A nanobody against a YbjN domain, one mutation at a time

A tryptophan sits on a strand of our target, a bacterial YbjN domain-containing protein. It is the bulkiest residue in a site that mixes hydrophobic side chains with acidic and basic ones, and this is the surface our nanobody binder faces. Nothing here is measured in a lab: the structures are computed, and so is the verdict on each mutation.

Here is the target: MSTVQTFDRNMIKNYLDSKQSWKYLQDQNGNFVVEFARDEDTGCELSLWMTVEGENKSIYAVRVYSDKRISKKDWGRAMKLCNEWNAHKRWGKAFLHINNPDTDTTAQILVEEEIDLETGIHQELLNDFTNTVFVSANNFWTEAHQKGGF

And here is the starting nanobody: EVQLVESGGGVVQPGRSLRLSCAASGFSISFYSMHWVRQAPGKGLEWIGDILFSGGKDYNPSLKSLVTISRDDSTNTLYLQMNSLRAEDTAIYYCARRELNPGGSSPEDLDSWGKGTLVTVSS

Folding the sequences together gives this model.
Amino acid sequence: MSTVQTFDRNMIKNYLDSKQSWKYLQDQNGNFVVEFARDEDTGCELSLWMTVEGENKSIYAVRVYSDKRISKKDWGRAMKLCNEWNAHKRWGKAFLHINNPDTDTTAQILVEEEIDLETGIHQELLNDFTNTVFVSANNFWTEAHQKGGF
Amino acid sequence: EVQLVESGGGVVQPGRSLRLSCAASGFSISFYSMHWVRQAPGKGLEWIGDILFSGGKDYNPSLKSLVTISRDDSTNTLYLQMNSLRAEDTAIYYCARRELNPGGSSPEDLDSWGKGTLVTVSS
Repeated sequence: MSTVQTFDRNMIKNYLDSKQSWKYLQDQNGNFVVEFARDEDTGCELSLWMTVEGENKSIYAVRVYSDKRISKKDWGRAMKLCNEWNAHKRWGKAFLHINNPDTDTTAQILVEEEIDLETGIHQELLNDFTNTVFVSANNFWTEAHQKGGF
Repeated sequence: EVQLVESGGGVVQPGRSLRLSCAASGFSISFYSMHWVRQAPGKGLEWIGDILFSGGKDYNPSLKSLVTISRDDSTNTLYLQMNSLRAEDTAIYYCARRELNPGGSSPEDLDSWGKGTLVTVSS
């Protein structure tokens, strides 16, 4: 059983190192990323981003992006899909991200969770939290692709 | 300065194979996702495929059986192997780099492009 530790990037690295087949990089801001090739079920490439945020560096954010761009004509349908997902699924907040609705012609759907870890966390719980977001994102895109027409 | 230079294009007979190269300078391709894209005369851009920094590969489903992407990190060079070439494969072939940013995984997010190399499939 692991103990409560101060949250930091090393705990994210421990999670990623436990994934033997995953290659990951850190960007210039220290964020971790893993990229996954398109699979038939999701119909898209996914990227898993794990970031440390907030002024106290205590917020762990796990965000899954895809290579899918949602055309403006489909934004309403995408928002309905995300709302239905969020209403019926416990994990993986899904939403359509539009930077400028007046000028943008495409948008992205993100699947994410954030947690404030100011009081620390067990390594095992960080691993489970991160796995849950990743699995939820895969399930979201599988439904979007196979049933939603995305 | 980031540069990508494609080579290996030219006139080739239908049914033959061709390997294109993309020499990269100013960055290491091992830290980026690299892409091949083509444009046939009078047509829009068509994505061929990519190789992720992790080594995973993905291809346009319509081209998957005809192409293979590879890279050589020691020479900083990206490759496109094309087999069983057809007249409709005549195009300018570009290599491109995707910046490592959230949401930057589609062809619209390619930040650096080569000038392209022309492949003409003709008998």

Residues are numbered straight along each chain, without an antibody numbering scheme. Each variant adds one mutation to the current lead, meaning the best design so far, and is compared with it.

We begin in the binder's CDR2 with D58E. The aspartate rests against target R38, close to the target's acidic E45 and D67. The mutation is predicted to be very harmful, and the nanobody can no longer be placed with confidence. The charge is unchanged, so length is the likely issue: an extra methylene may push the carboxylate toward those acids. We keep D58.

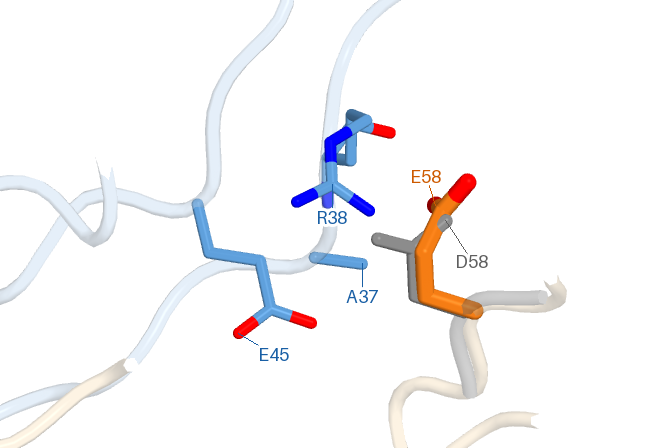
Binder mutation D58E, with the old side chain in gray, the new one in orange, and target A37, R38 and E45 in blue. These views use one predicted model apiece and draw its polar contacts as dashes; some don't hold up in repeat predictions, and the text doesn't count them.

In CDR3, D109Q replaces an aspartate that forms a salt bridge with target R69. This is predicted to be harmful, and no reliable pose emerges. Glutamine can make hydrogen bonds but carries no charge, so losing the attraction to the arginine is a plausible cause. D109 stays.

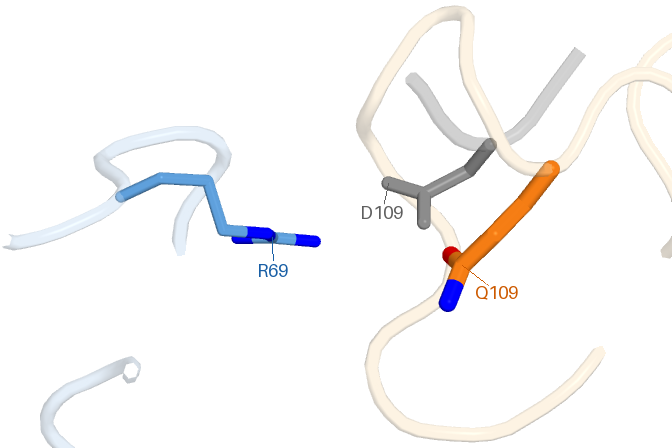
Binder mutation D109Q beside target R69.

Next door, E108D shortens a glutamate that only grazes target T106. The prediction is that this is harmless, with no real change either way. The aspartate makes no lasting contact, and binder L100 loses its packing against target D27 and W49. Position 108 seems to contribute little in this pose, and the current lead keeps its glutamate.

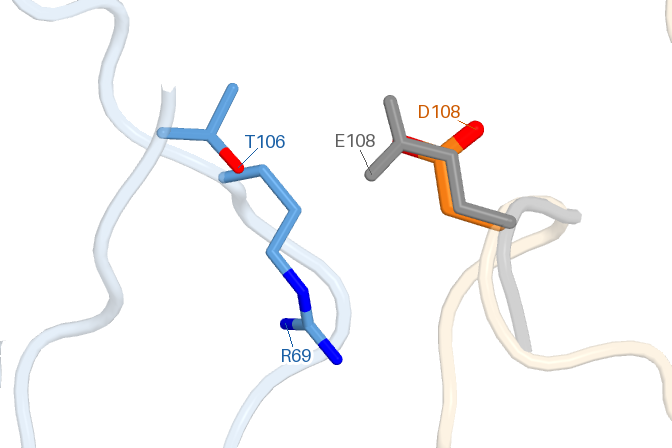
Binder mutation E108D with target R69 and T106.

Still in CDR3, G103S adds a side chain to a glycine whose backbone hydrogen bonds to target R69. Serine is predicted to be harmful here, and the pose becomes uncertain. Glycine fits tight spaces and allows backbone angles that other residues resist, and the loop may need either property. We hold on to G103.

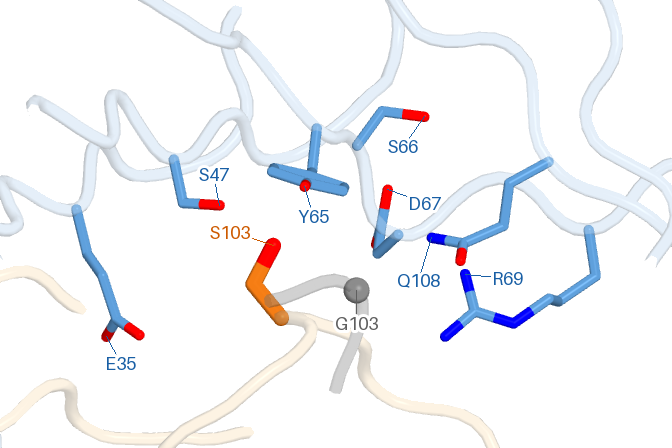
The G103S variant laid onto the earlier design's pose, near target residues including Y65, R69 and Q108.

Back in CDR2, consider F53R. The phenylalanine lies against target K23, Y24, L25, V33 and E35. The predicted effect is severely harmful, leaving no trustworthy pose to inspect. Arginine could in principle pair with E35, but it probably covers L25 and V33 poorly, and it would bring positive charge near K23. The variant is set aside.

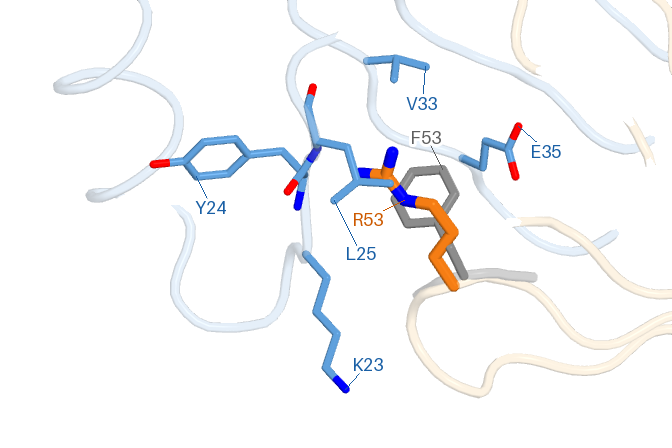
The F53R variant laid onto the earlier design's pose, with target K23, Y24, L25, V33 and E35.

F53T swaps the same ring, on the same patch, for a small neutral side chain. It is predicted to be very harmful, again with no dependable placement. Since threonine is uncharged, repulsion cannot explain both results. The simpler inference is that this patch needs a broad hydrophobic face, and F53 remains.

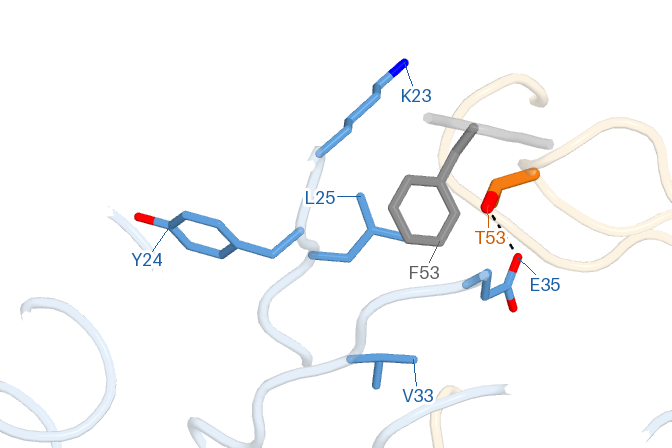
Binder mutation F53T with target K23, Y24, L25, V33 and E35.

Now take S105M in CDR3. The serine hydrogen bonds to the backbone of target S66 and D67 and leans on D67. This mutation is predicted to be helpful. Methionine stretches across target E45, L46, S47, Y65, S66 and D67. Elsewhere, binder E108 gains a salt bridge to target R69, while binder L100 lets go of target D27. The wider packing, perhaps with the new salt bridge, appears to outweigh the lost hydrogen bonds. This variant becomes the current lead.

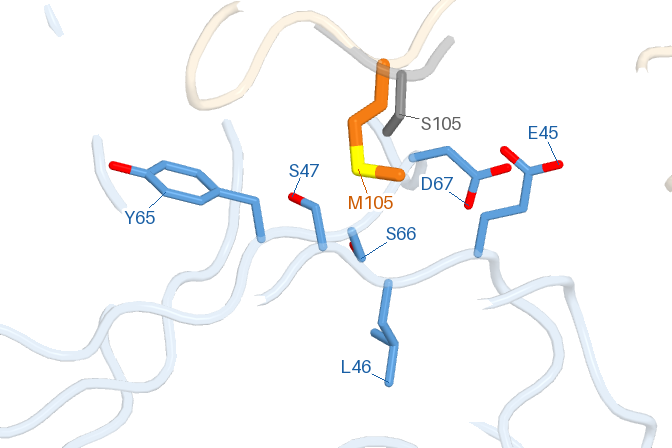
Binder mutation S105M among target E45, L46, S47, Y65, S66 and D67.

On that background, E108Y puts an aromatic ring in place of the CDR3 glutamate now paired with target R69. The swap is predicted to be harmful. Tyrosine finds no stable contact, so the salt bridge is apparently given up for nothing. The harmless aspartate we saw earlier kept the charge, and it came before this bridge had formed. E108 is retained.

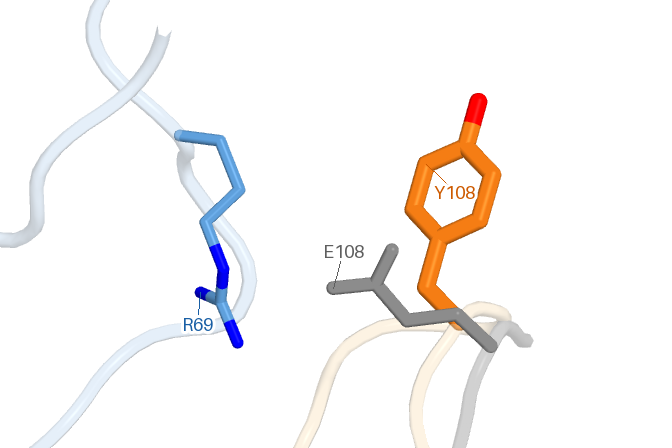
Binder mutation E108Y beside target R69.

M105D replaces the methionine that spans target E45 to S47 and Y65 to D67. Here the prediction is strongly harmful, and the binder's position is left in doubt. Aspartate is probably too short to reproduce the packing, and it would set a negative charge between target E45 and D67. The current lead keeps M105.

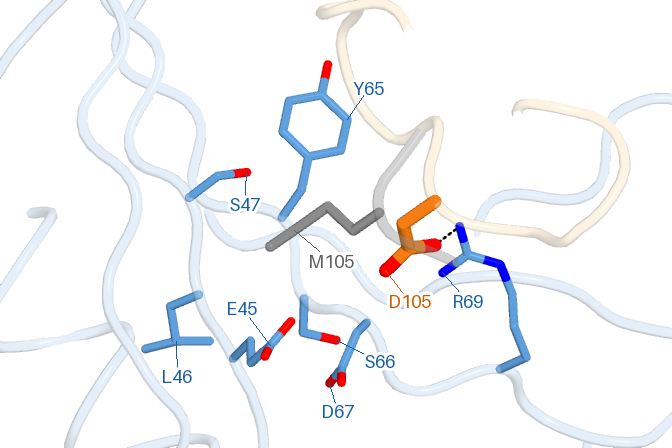
Binder mutation M105D with target residues including E45, Y65, D67 and R69.

In CDR2, G56I adds bulk to a glycine that just brushes target A37. It is predicted to be harmless, finishing about level with the current lead. Isoleucine settles on target F36 and A37, and binder S54 picks up target K23, but binder L52 loses its contacts with target F36, A37 and E45. It looks as though one hydrophobic residue simply takes over from another. We continue with G56.

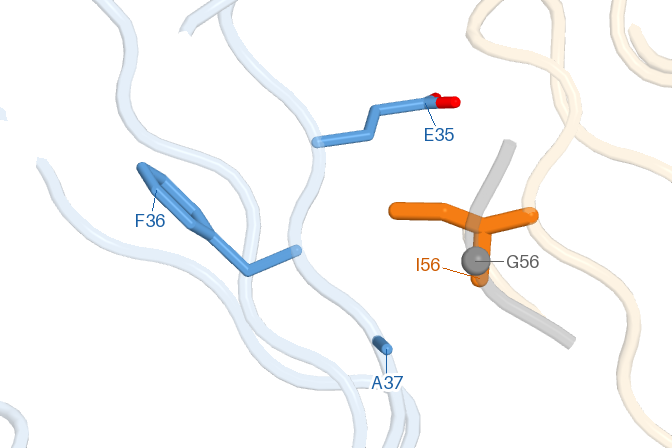
Binder mutation G56I with target E35, F36 and A37.

Over in CDR1, F31R changes a phenylalanine that sits against target L25. Arginine is predicted to be helpful at this position. It still touches L25 and adds a hydrogen bond to the backbone of target Q26, although binder F53 loses its packing and a backbone hydrogen bond with target K23. Arginine's hydrocarbon stem likely preserves the L25 contact while its polar tip does something a phenyl ring cannot. R31 joins M105 in the current lead.

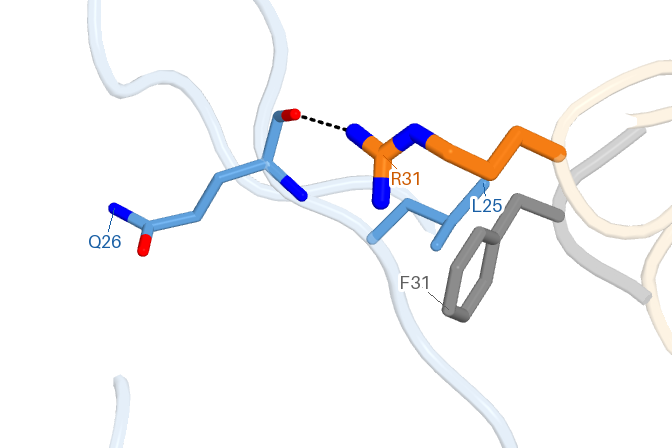
Binder mutation F31R with target L25 and Q26.

S106R brings the same amino acid to CDR3, replacing a serine that touches target R69 and hydrogen bonds to it. The result is predicted to be harmful. The new arginine lies against target D67 and R69, but the hydrogen bond is gone and two positive charges are now close together. That probably costs more than the added contact returns, so S106 stays.

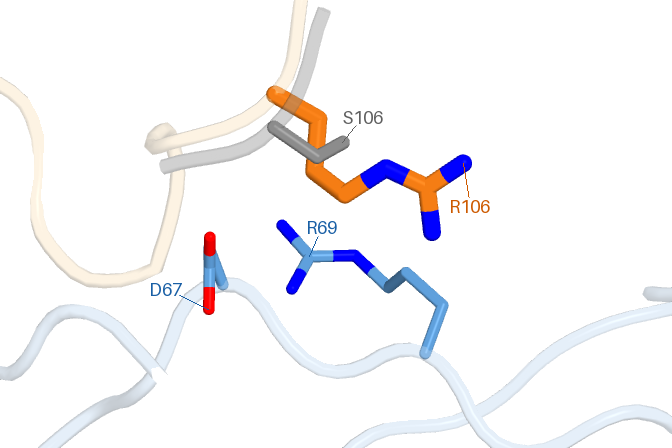
Binder mutation S106R with target D67 and R69.

With R31Y, we exchange the CDR1 arginine that contacts target L25 and bonds to the backbone of Q26. Tyrosine is predicted to be harmful. It keeps the L25 contact, but despite its hydroxyl it makes no bond to Q26. Both aromatic residues seen here lack that bond and rank below arginine, which supports the idea that the bond matters. We keep R31.

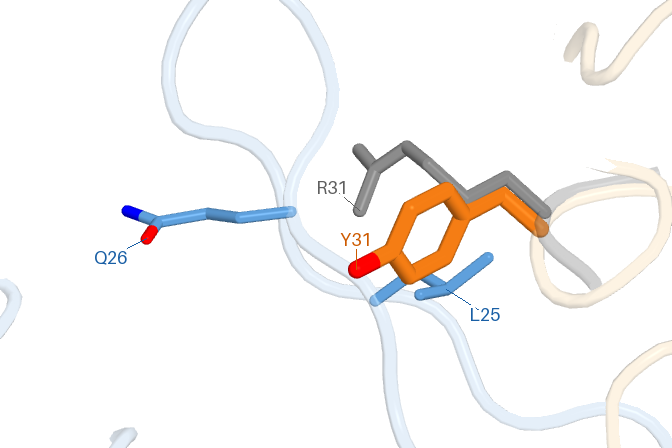
Binder mutation R31Y with target L25 and Q26.

N101K alters a CDR3 asparagine that makes only glancing contact with the target's tryptophan, W49. This change is predicted to be helpful. Lysine also only skims W49, and binder L100 loses its contact with target L25, so the contacts do not explain the gain. K101 goes into the current lead alongside R31 and M105.

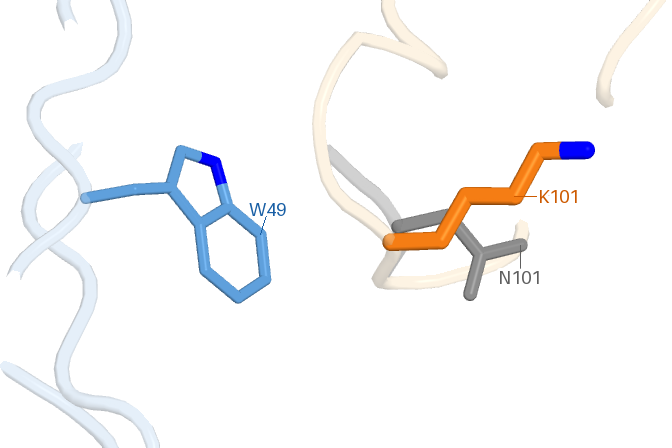
Binder mutation N101K beside target W49.

S106T adds a methyl group to the CDR3 serine resting on target R69. It is predicted to be harmless, neither a gain nor a loss. Threonine touches both D67 and R69 on the target, and is presumably tolerated because, unlike arginine, it is small and neutral. The current lead keeps its serine.

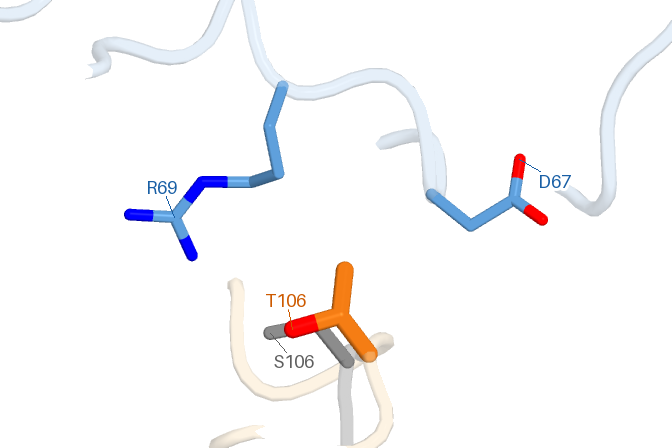
Binder mutation S106T with target D67 and R69.

The best design of the series therefore carries F31R, N101K and S105M. It ranks far above the starting nanobody in the predictions, and its interface is modelled with confidence.

Here is its sequence: EVQLVESGGGVVQPGRSLRLSCAASGFSISRYSMHWVRQAPGKGLEWIGDILFSGGKDYNPSLKSLVTISRDDSTNTLYLQMNSLRAEDTAIYYCARRELKPGGMSPEDLDSWGKGTLVTVSS

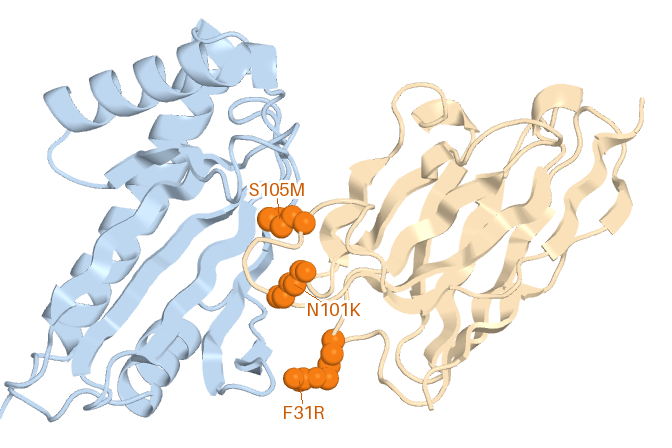
The whole final complex, with the target in pale blue, the binder in pale orange, and side chains that differ from the start as orange spheres.

So what does this target want from a binder? The predictions favor substantial hydrophobic side chains at two binder positions: phenylalanine at 53, over target Y24, L25 and V33, and methionine at 105, reaching target L46 and Y65. At binder position 31 they favor arginine, which can both touch target L25 and bond to the Q26 backbone. At 101 they prefer lysine to asparagine, for reasons that remain unclear. The modelled interface also has binder L52 on target F36 and A37, binder L100 and P102 on target W49, and binder R98 paired with target E35, though no variant tests those positions.

Around target R69, the predictions favor acidic residues at binder positions 108 and 109, a small neutral one at 106, and glycine at 103. Opposite target R38, they prefer the shorter acid, aspartate, at binder position 58. What they argue against is trading the ring at 53 for a polar side chain, putting an acid at 105 between the target's own acids, or setting a positive charge at 106 beside the target's arginine.